Antibody design against a winged helix DNA-binding protein

The target is a winged helix DNA-binding protein from Actinomycetota, or possibly one domain of it. The site is a largely helical surface, bordered by loops and strands, that displays both basic and acidic side chains.

Target sequence: MAEWSFLTKHAAVLLCIAQDPGARLRDIAAAVDVTERTAHGIVADLAEGGYVVKKREGRRNSYQIQPHLPLHTPVGRERTIGEVLGVLMDGSTKRRSQRRA

Starting antibody Fv: VH: DVQLQESGPSLVKPSQTLSLTCSVTGDTDSIDGLSWIRKFPGNRLEYMGYVNYDDGTGYNPSLKSRISITRDTSKNQYYLDLNSVTTEDTATYYCANLSIYYWGQGTLVTVSA VL: DIVLTQSPATLSVTPGNSVSLSCRASQSVEDLLHWYQQKSHESPRLLIKYGSTRASGIPSRFSGSGSGTDFTLSINSVETEDFGMYFCQQDKTDLATFGGGTKLEIK

Predicted complex (target, then binder):
Amino acid sequence: MAEWSFLTKHAAVLLCIAQDPGARLRDIAAAVDVTERTAHGIVADLAEGGYVVKKREGRRNSYQIQPHLPLHTPVGRERTIGEVLGVLMDGSTKRRSQRRA
Amino acid sequence: DVQLQESGPSLVKPSQTLSLTCSVTGDTDSIDGLSWIRKFPGNRLEYMGYVNYDDGTGYNPSLKSRISITRDTSKNQYYLDLNSVTTEDTATYYCANLSIYYWGQGTLVTVSA
Amino acid sequence: DIVLTQSPATLSVTPGNSVSLSCRASQSVEDLLHWYQQKSHESPRLLIKYGSTRASGIPSRFSGSGSGTDFTLSINSVETEDFGMYFCQQDKTDLATFGGGTKLEIK
Repeated sequence: MAEWSFLTKHAAVLLCIAQDPGARLRDIAAAVDVTERTAHGIVADLAEGGYVVKKREGRRNSYQIQPHLPLHTPVGRERTIGEVLGVLMDGSTKRRSQRRA
Repeated sequence: DVQLQESGPSLVKPSQTLSLTCSVTGDTDSIDGLSWIRKFPGNRLEYMGYVNYDDGTGYNPSLKSRISITRDTSKNQYYLDLNSVTTEDTATYYCANLSIYYWGQGTLVTVSA
Repeated sequence: DIVLTQSPATLSVTPGNSVSLSCRASQSVEDLLHWYQQKSHESPRLLIKYGSTRASGIPSRFSGSGSGTDFTLSINSVETEDFGMYFCQQDKTDLATFGGGTKLEIK
């Protein structure tokens, strides 16, 4: 298998967090195939950029994604990260209609 | 905003154990473990090993039988023990968190009879 | 063990000129390669992370490129404060490794 992917490691980590806001660093590292040290660094990058906010809930951390921010990329900046994550997550899980204003 | 500071002896005799402490202050929740790195005379850097948040460790094979890295979570301190030192262990020793790239100031340890 | 080979060992340059420093890995580290600057009596300072991303506060004259096994640090219009040691570090494995360094000195 070639060493490239359609998603950067930062995008893959963000997707992991979107799918499981309470994911532990070891779970993120395993999913993205990086060391825990690298997973920590990527999460720190995302937090520095404002894309995630770390929250302590008891003994565990959780992450809140900031979906209104634009893509962190030279192309496609008219889209938000929430729009992109929504598309990627819809392909893995069907959504039910919600009655919400 | 994290500060790392190494402390310990600056002179150690051959065959003794070199023991260093890294004290972490400031945003201690921002680090998930600690690495020890040393710089030899001649500017070569060597990664020595780490201890992470669950006390898991990894050690450079060249040091495996002589090195121990531990921590005390209640004190926000990390420790390096290097047994049976020789003059070849003379170096500047750094503690660092390589996830967020924070390094201590380094401490020179000379091994001399 | 991933060995990082930096070249040249020493690079002499007149301020104002541009230089490129090489780091080659013995096997692919993907983009998990970082560059540091270290001046005498100081701790290493992160310049570039993940092959090409400038660290916060690093001047735009520093740039990084490459992936896999071949990486380059470029310094456009070298300034006098840029002289010192430059190291690459791989982050692919639990035990990181460092290159042997390139000394940048005034010509």

Binder residues carry H: for the heavy chain or L: for the light chain and are numbered sequentially along each chain, while target residues have no prefix. All structures and outcomes here come from computation, and none from experiment.

At the start, the heavy chain meets Arg26, Arg37 and His40, and the light chain meets Glu3, Lys9, His10, Arg37, Thr38 and Asp45. Each design is built from and compared with the reference, meaning the best design so far.

1. H:Ile100, in CDR-H3, grazes His40 and Ala44, while L:Asp91, in CDR-L3, forms a salt bridge with Arg37 and hydrogen bonds with Thr38. Would you keep or drop a design with H:Ile100→Val and L:Asp91→Lys? Drop it; predicted binding suffers. The valine only brushes Ala44, and the lysine holds Thr38 but loses the salt bridge. Although L:Asp94 now pairs with Arg37, placing a positive charge near that arginine is probably costly. The valine may contribute too.

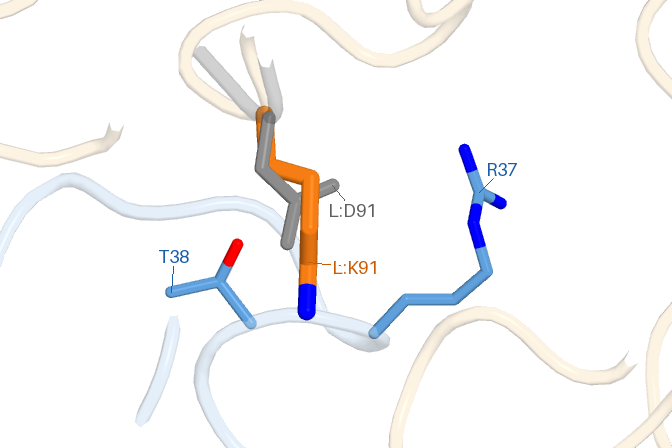
L:Asp91→Lys beside Arg37 and Thr38, with the old side chain in gray, the new one in orange and target residues in blue. The close-ups each come from a single predicted structure, whose polar contacts are dashed; the discussion ignores those that don't recur across predictions.

2. Framework residue L:Lys49 forms a salt bridge with Asp45, and L:Ser56, in CDR-L2, lightly touches Glu48. Is binding impaired by L:Lys49→His with L:Ser56→Tyr? Yes, severely, according to the prediction. No reliable bound arrangement emerges, so new contacts cannot be read. A shorter, mostly neutral histidine is plausibly a poor partner for Asp45, but the two replacements are not separated.

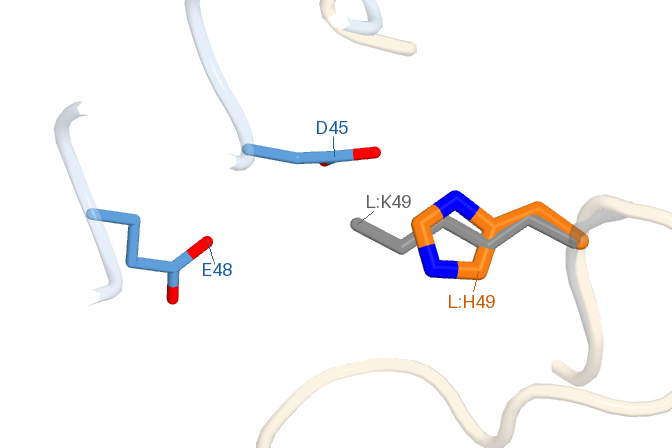
L:Lys49→His near Asp45 and Glu48, overlaid on the earlier design's pose.

3. L:Leu32, in CDR-L1, rests against Lys9, while L:Tyr50, in CDR-L2, lies against His10 and hydrogen bonds to Asp45. Do you think L:Leu32→Gln with L:Tyr50→Thr leaves the target bound more firmly than the reference does? No, far less firmly in the model. The complex cannot be placed with confidence. Both replacements give up nonpolar surface, which may matter for covering Lys9 and His10.

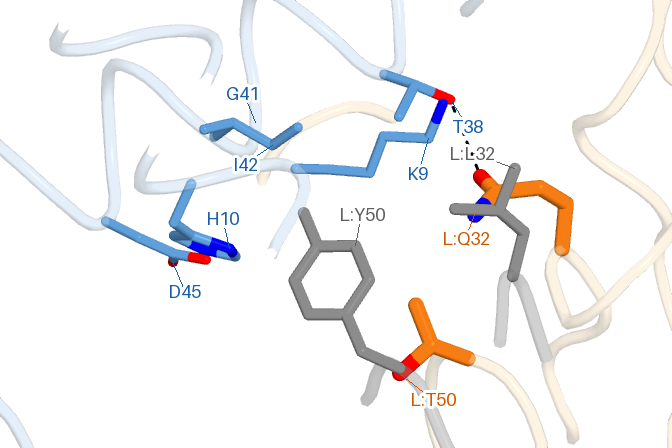
L:Tyr50→Thr and L:Leu32→Gln with Lys9, His10, Thr38, Gly41, Ile42 and Asp45.

4. With L:Tyr50 still contacting His10 and Asp45, does L:Tyr50→Lys alone raise, lower or preserve binding? It lowers predicted binding sharply, leaving no trustworthy pose. Lysine could in principle pair with Asp45, but a flexible charged chain seems a poor substitute for a flat ring against His10.

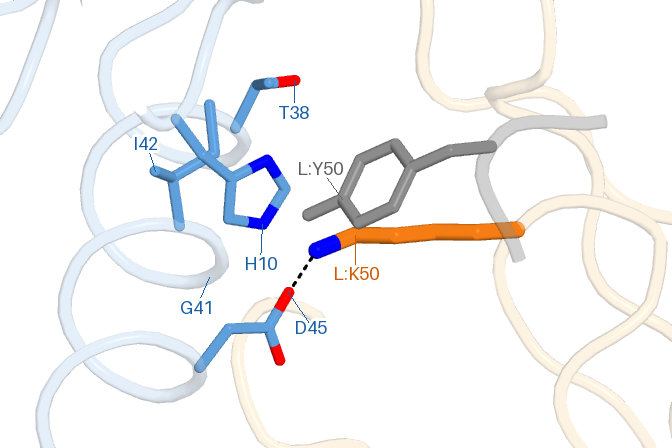
L:Tyr50→Lys with His10, Thr38, Gly41, Ile42 and Asp45.

5. H:Asp29, in CDR-H1, skims Lys54 and Arg56, and L:Asp31, in CDR-L1, forms a salt bridge with Lys9. Is H:Asp29→Val with L:Asp31→Tyr harmful or helpful to the complex? The prediction is very harmful, with the binding position left uncertain. Removing two acids that face basic residues is a possible cause, though neither can be blamed alone.

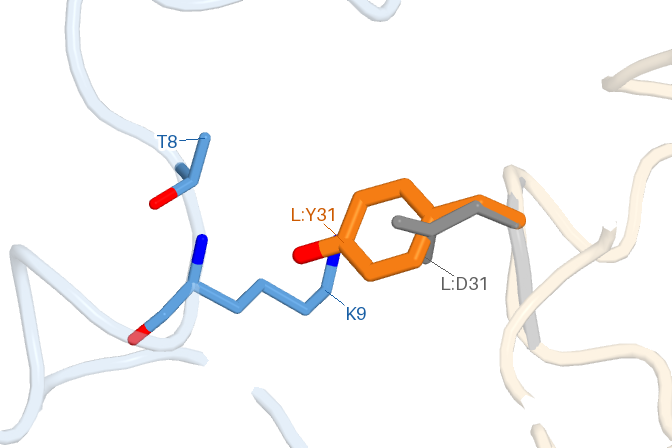
L:Asp31→Tyr near Thr8 and Lys9, overlaid on the earlier design's pose.

6. In CDR-H2, H:Tyr53 makes only glancing contact with Arg26 and Glu36, and H:Thr57 has no steady partner. Does H:Tyr53→Glu with H:Thr57→Pro weaken or strengthen the association? It is predicted to strengthen it, and this design becomes the reference. The glutamate forms a salt bridge with Arg56, and H:Leu98 settles against Arg37, although H:Asp54 and L:Glu30 now sit near the like charges of Glu36 and Glu3. An acid probably suits this arginine-rich edge. The proline has no steady target contact but could help by stiffening the loop.

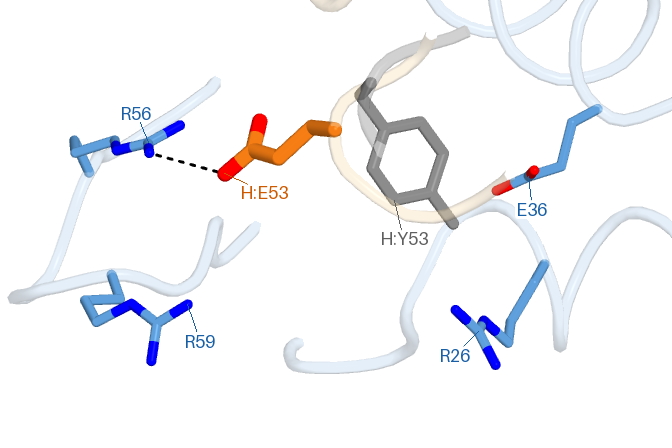
H:Tyr53→Glu with Arg26, Glu36, Arg56 and Arg59.

7. H:Tyr101, in CDR-H3, makes no lasting contact with the target. Would you keep or drop H:Tyr101→Arg? Keep it; modelled binding improves, giving a new reference. The arginine lies against Gly41, hydrogen bonds to its backbone and forms a salt bridge with Asp45. Elsewhere, H:Asp32 pairs with Lys54 and H:Asn52 bonds to Glu36, while some CDR-H1 contacts with His40 fade. The long side chain probably helps by crossing the helix surface that glycine leaves open and reaching the acid beyond.

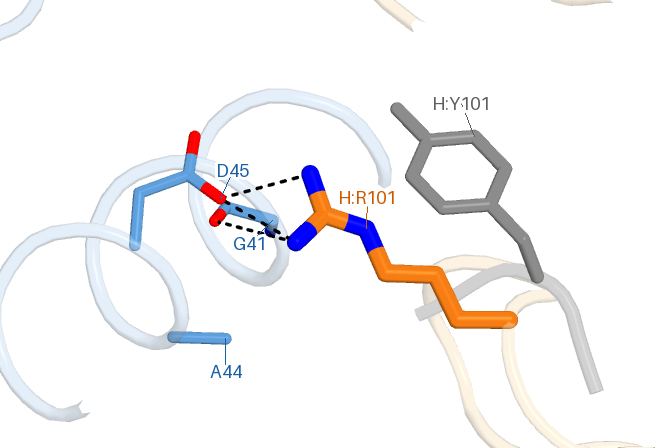
H:Tyr101→Arg with Gly41, Ala44 and Asp45.

8. H:Ser30, in CDR-H1, now just brushes Lys54. Is binding impaired by H:Ser30→Thr? No, it is predicted to be preserved, and the reference stays. Threonine finds no steady partner, so this position seems to contribute little in the current pose.

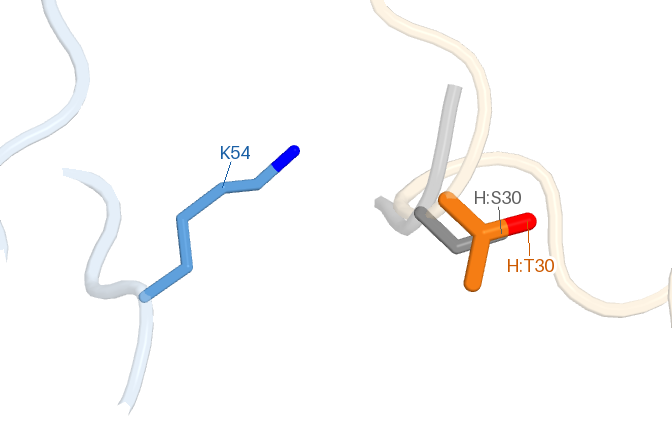
H:Ser30→Thr near Lys54.

9. H:Asp54, in CDR-H2, now rests against Arg24. Would you expect H:Asp54→Leu to hold the target more firmly than the reference does? No, about as firmly in the model, so it is not adopted. Leucine lies against Arg24, Arg59 and Arg60, and H:Asp29 gains contact with Arg56. Extra packing along the arginine side chains may roughly offset the loss of a favorable charge.

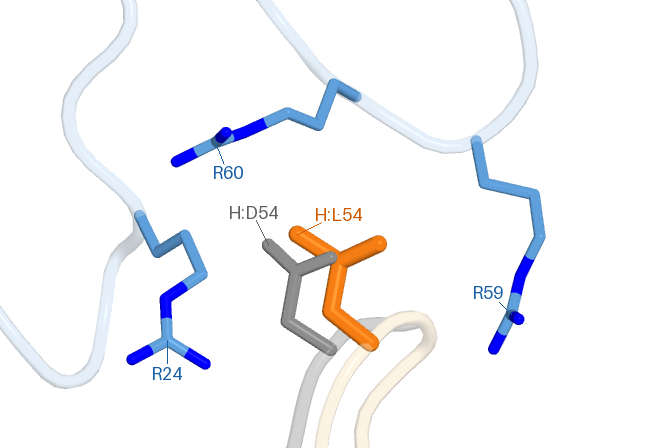
H:Asp54→Leu with Arg24, Arg59 and Arg60.

10. H:Ser30 grazes Lys54, and H:Arg101 engages Gly41 and Asp45. Indicate whether H:Ser30→Asp with H:Arg101→His raises, lowers or preserves binding. It roughly preserves predicted binding, and the reference is unchanged. The aspartate skims His40 and Lys54, and the histidine only brushes Gly41. H:Glu53 trades Arg56 for Leu25 and Asn61, and H:Asp55 loses a salt bridge with Arg26. The contacts do not clearly explain the tie, which suggests that the bridge from H:Arg101 is dispensable in some settings.

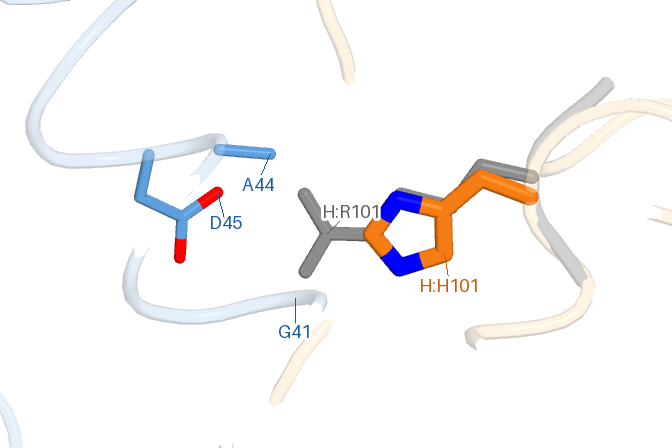
H:Arg101→His with Gly41, Ala44 and Asp45.

11. H:Ile100 now lies against Arg37, and L:Tyr50 covers His10 and Asp45, hydrogen bonding to the latter. Is H:Ile100→Trp with L:Tyr50→Leu harmful or helpful? Harmful, by the prediction, so both are discarded. Tryptophan keeps the Arg37 contact, but H:Tyr47 loses its own. Leucine touches Ile42 in place of His10 and Asp45. The missing ring at L:50 is a likely cause, though the bulk of tryptophan may also count.

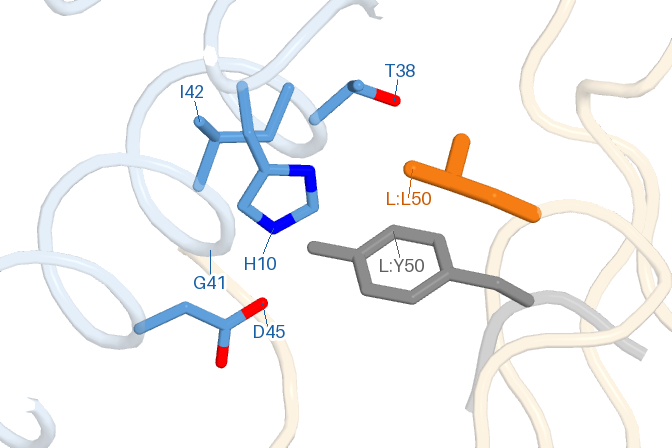
L:Tyr50→Leu with His10, Thr38, Gly41, Ile42 and Asp45.

12. L:Asp31 now only grazes Lys9, while L:Tyr50 holds His10 and Asp45. Does L:Asp31→Tyr with L:Tyr50→His weaken or strengthen the association? It weakens the computed association, and the reference stands. The new tyrosine lies along Lys9 and bonds to its backbone, and the histidine keeps both the His10 contact and the bond to Asp45. L:Ser56 loses a hydrogen bond to Glu48. These contacts explain little, but the smaller ring or the lost charge near Lys9 could be responsible.

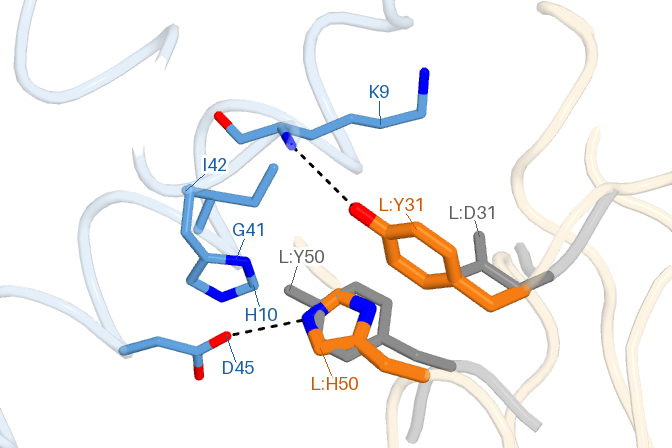
L:Tyr50→His and L:Asp31→Tyr with Lys9, His10, Gly41, Ile42 and Asp45.

13. L:Gln90, in CDR-L3, has slight contact with Arg37. Would you keep or drop L:Gln90→Trp? Drop it; predicted binding suffers. Tryptophan makes no steady target contact, and neighboring L:Asp91 actually gains hydrogen bonds, so the contacts do not account for the loss. The large ring may disturb the base of the loop.

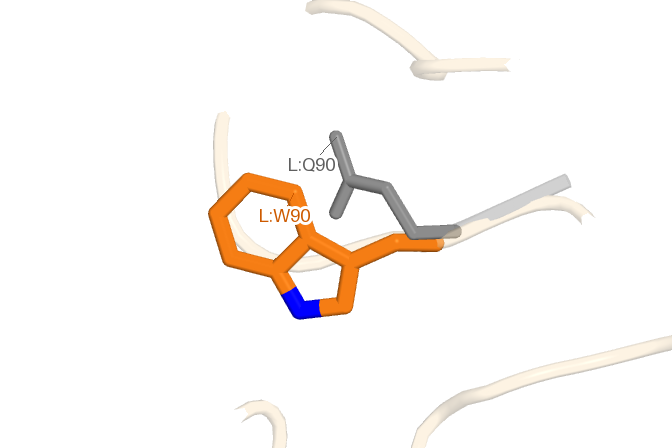
L:Gln90→Trp, with no target residue close enough to be drawn.

14. H:Ser99, in CDR-H3, touches and hydrogen bonds to His40, while H:Arg101 engages Gly41 and Asp45. Is binding impaired by H:Ser99→Ala with H:Arg101→Lys? Yes, the model finds it impaired, and neither is retained. Alanine still touches His40 but lacks the hydrogen bond, and lysine has no steady partner despite its charge. Since design 10 tolerates losing the arginine, the serine hydroxyl is a reasonable suspect, though it is not tested alone.

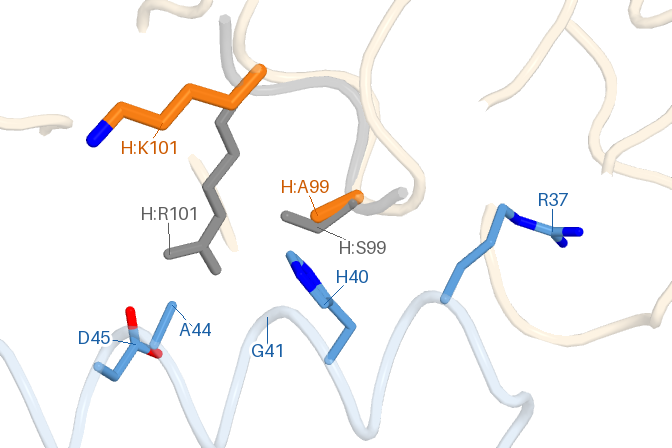
H:Ser99→Ala and H:Arg101→Lys with Arg37, His40, Gly41, Ala44 and Asp45.

15. H:Ile100 rests against Arg37, and L:Gly51, in CDR-L2, has no steady contact. Do you think H:Ile100→Leu with L:Gly51→Ala binds the target more firmly than the reference? No, the predicted hold is about the same, so the reference remains. Leucine keeps the Arg37 contact, H:Tyr47 loses it, and alanine stays clear of the target. A hydrophobic residue of similar size appears sufficient at H:100.

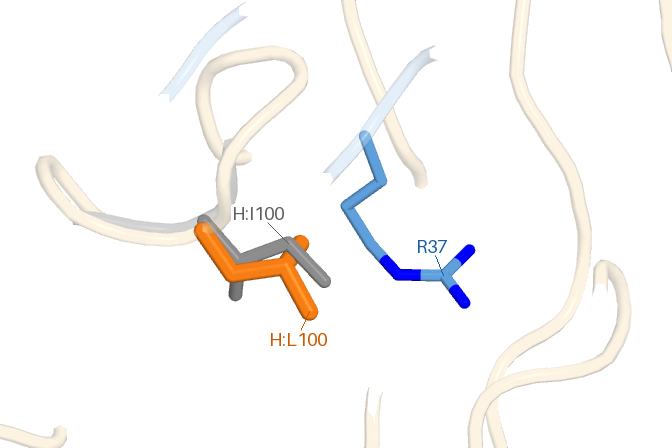
H:Ile100→Leu beside Arg37.

16. L:Tyr50 lies against His10 and Asp45 and hydrogen bonds to that aspartate. Does L:Tyr50→Phe raise, lower or preserve binding? It preserves computed binding without displacing the reference. Phenylalanine gives up the hydrogen bond but contacts His10 and Ile42. Together with the lysine result and the paired threonine, leucine and histidine replacements, this suggests that the six-membered aromatic ring matters more than the hydroxyl.

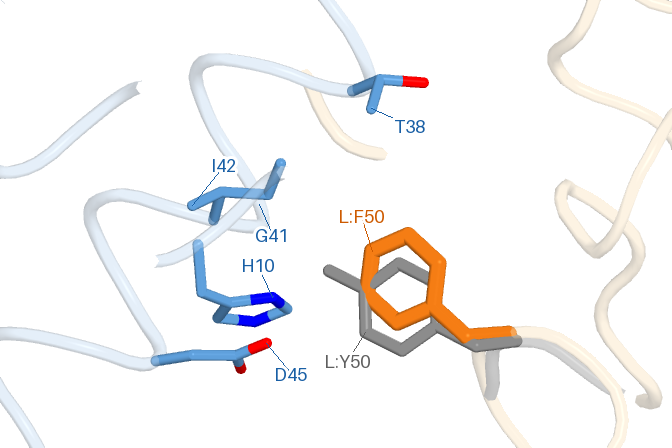
L:Tyr50→Phe with His10, Thr38, Gly41, Ile42 and Asp45.

17. In CDR-H2, H:Asn52 hydrogen bonds to Glu36, and H:Gly56 has no steady partner. Is H:Asn52→Asp with H:Gly56→Asp harmful or helpful? Helpful, in the prediction, and this design becomes the reference. H:Asp56 forms a salt bridge with Arg26 as H:Asp55 lets go of it. H:Glu53 moves from Arg56 to pair with Arg24 and bond to the Leu25 backbone. H:Asp52 sits against the like-charged Glu36, so the gain may come from a better overall match to the arginines despite that repulsion. Neither replacement is isolated.

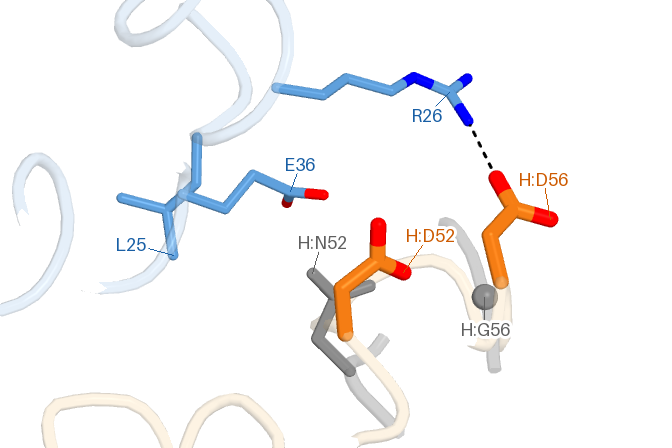
H:Asn52→Asp and H:Gly56→Asp with Leu25, Arg26 and Glu36.

The best overall is design 17, which has a confidently modelled interface and is predicted to bind far better than the start. It carries H:Asn52→Asp, H:Tyr53→Glu, H:Gly56→Asp, H:Thr57→Pro and H:Tyr101→Arg, with the light chain unchanged.

Final sequence: VH: DVQLQESGPSLVKPSQTLSLTCSVTGDTDSIDGLSWIRKFPGNRLEYMGYVDEDDDPGYNPSLKSRISITRDTSKNQYYLDLNSVTTEDTATYYCANLSIRYWGQGTLVTVSA VL: DIVLTQSPATLSVTPGNSVSLSCRASQSVEDLLHWYQQKSHESPRLLIKYGSTRASGIPSRFSGSGSGTDFTLSINSVETEDFGMYFCQQDKTDLATFGGGTKLEIK

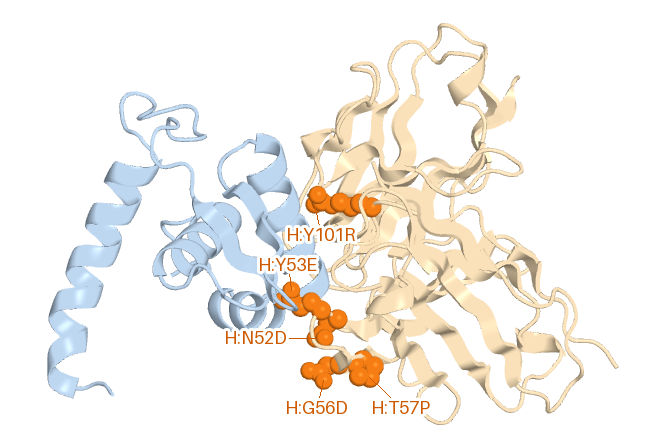
The whole final complex, with the target in pale blue, the binder in pale orange and side chains that differ from the start as orange spheres.

For this target, the predictions favor charges matched patch by patch. Acids at H:53, H:54 and H:56 face Arg24 and Arg26, although leucine also serves at H:54 in an earlier reference. H:Asp29 and H:Asp32 meet Lys54 and Arg56, L:Glu30 pairs with Lys9, and L:Asp91 holds Arg37 and Thr38. Asp45 suits the basic partners L:Lys49 and H:Arg101.

Between these charges, the models favor tyrosine or phenylalanine at L:50 against His10, leucine at L:32 against Lys9, isoleucine or leucine at H:100 against Arg37, and a serine at H:99 that can bond to His40. The clearest things to avoid are lysine at L:50 and tryptophan at L:90. On the weaker evidence of paired replacements, the predictions also discourage other small or nonaromatic residues at L:50, a positive charge at L:91, tyrosine at L:31, and the loss of L:Lys49 or the H:Ser99 hydroxyl.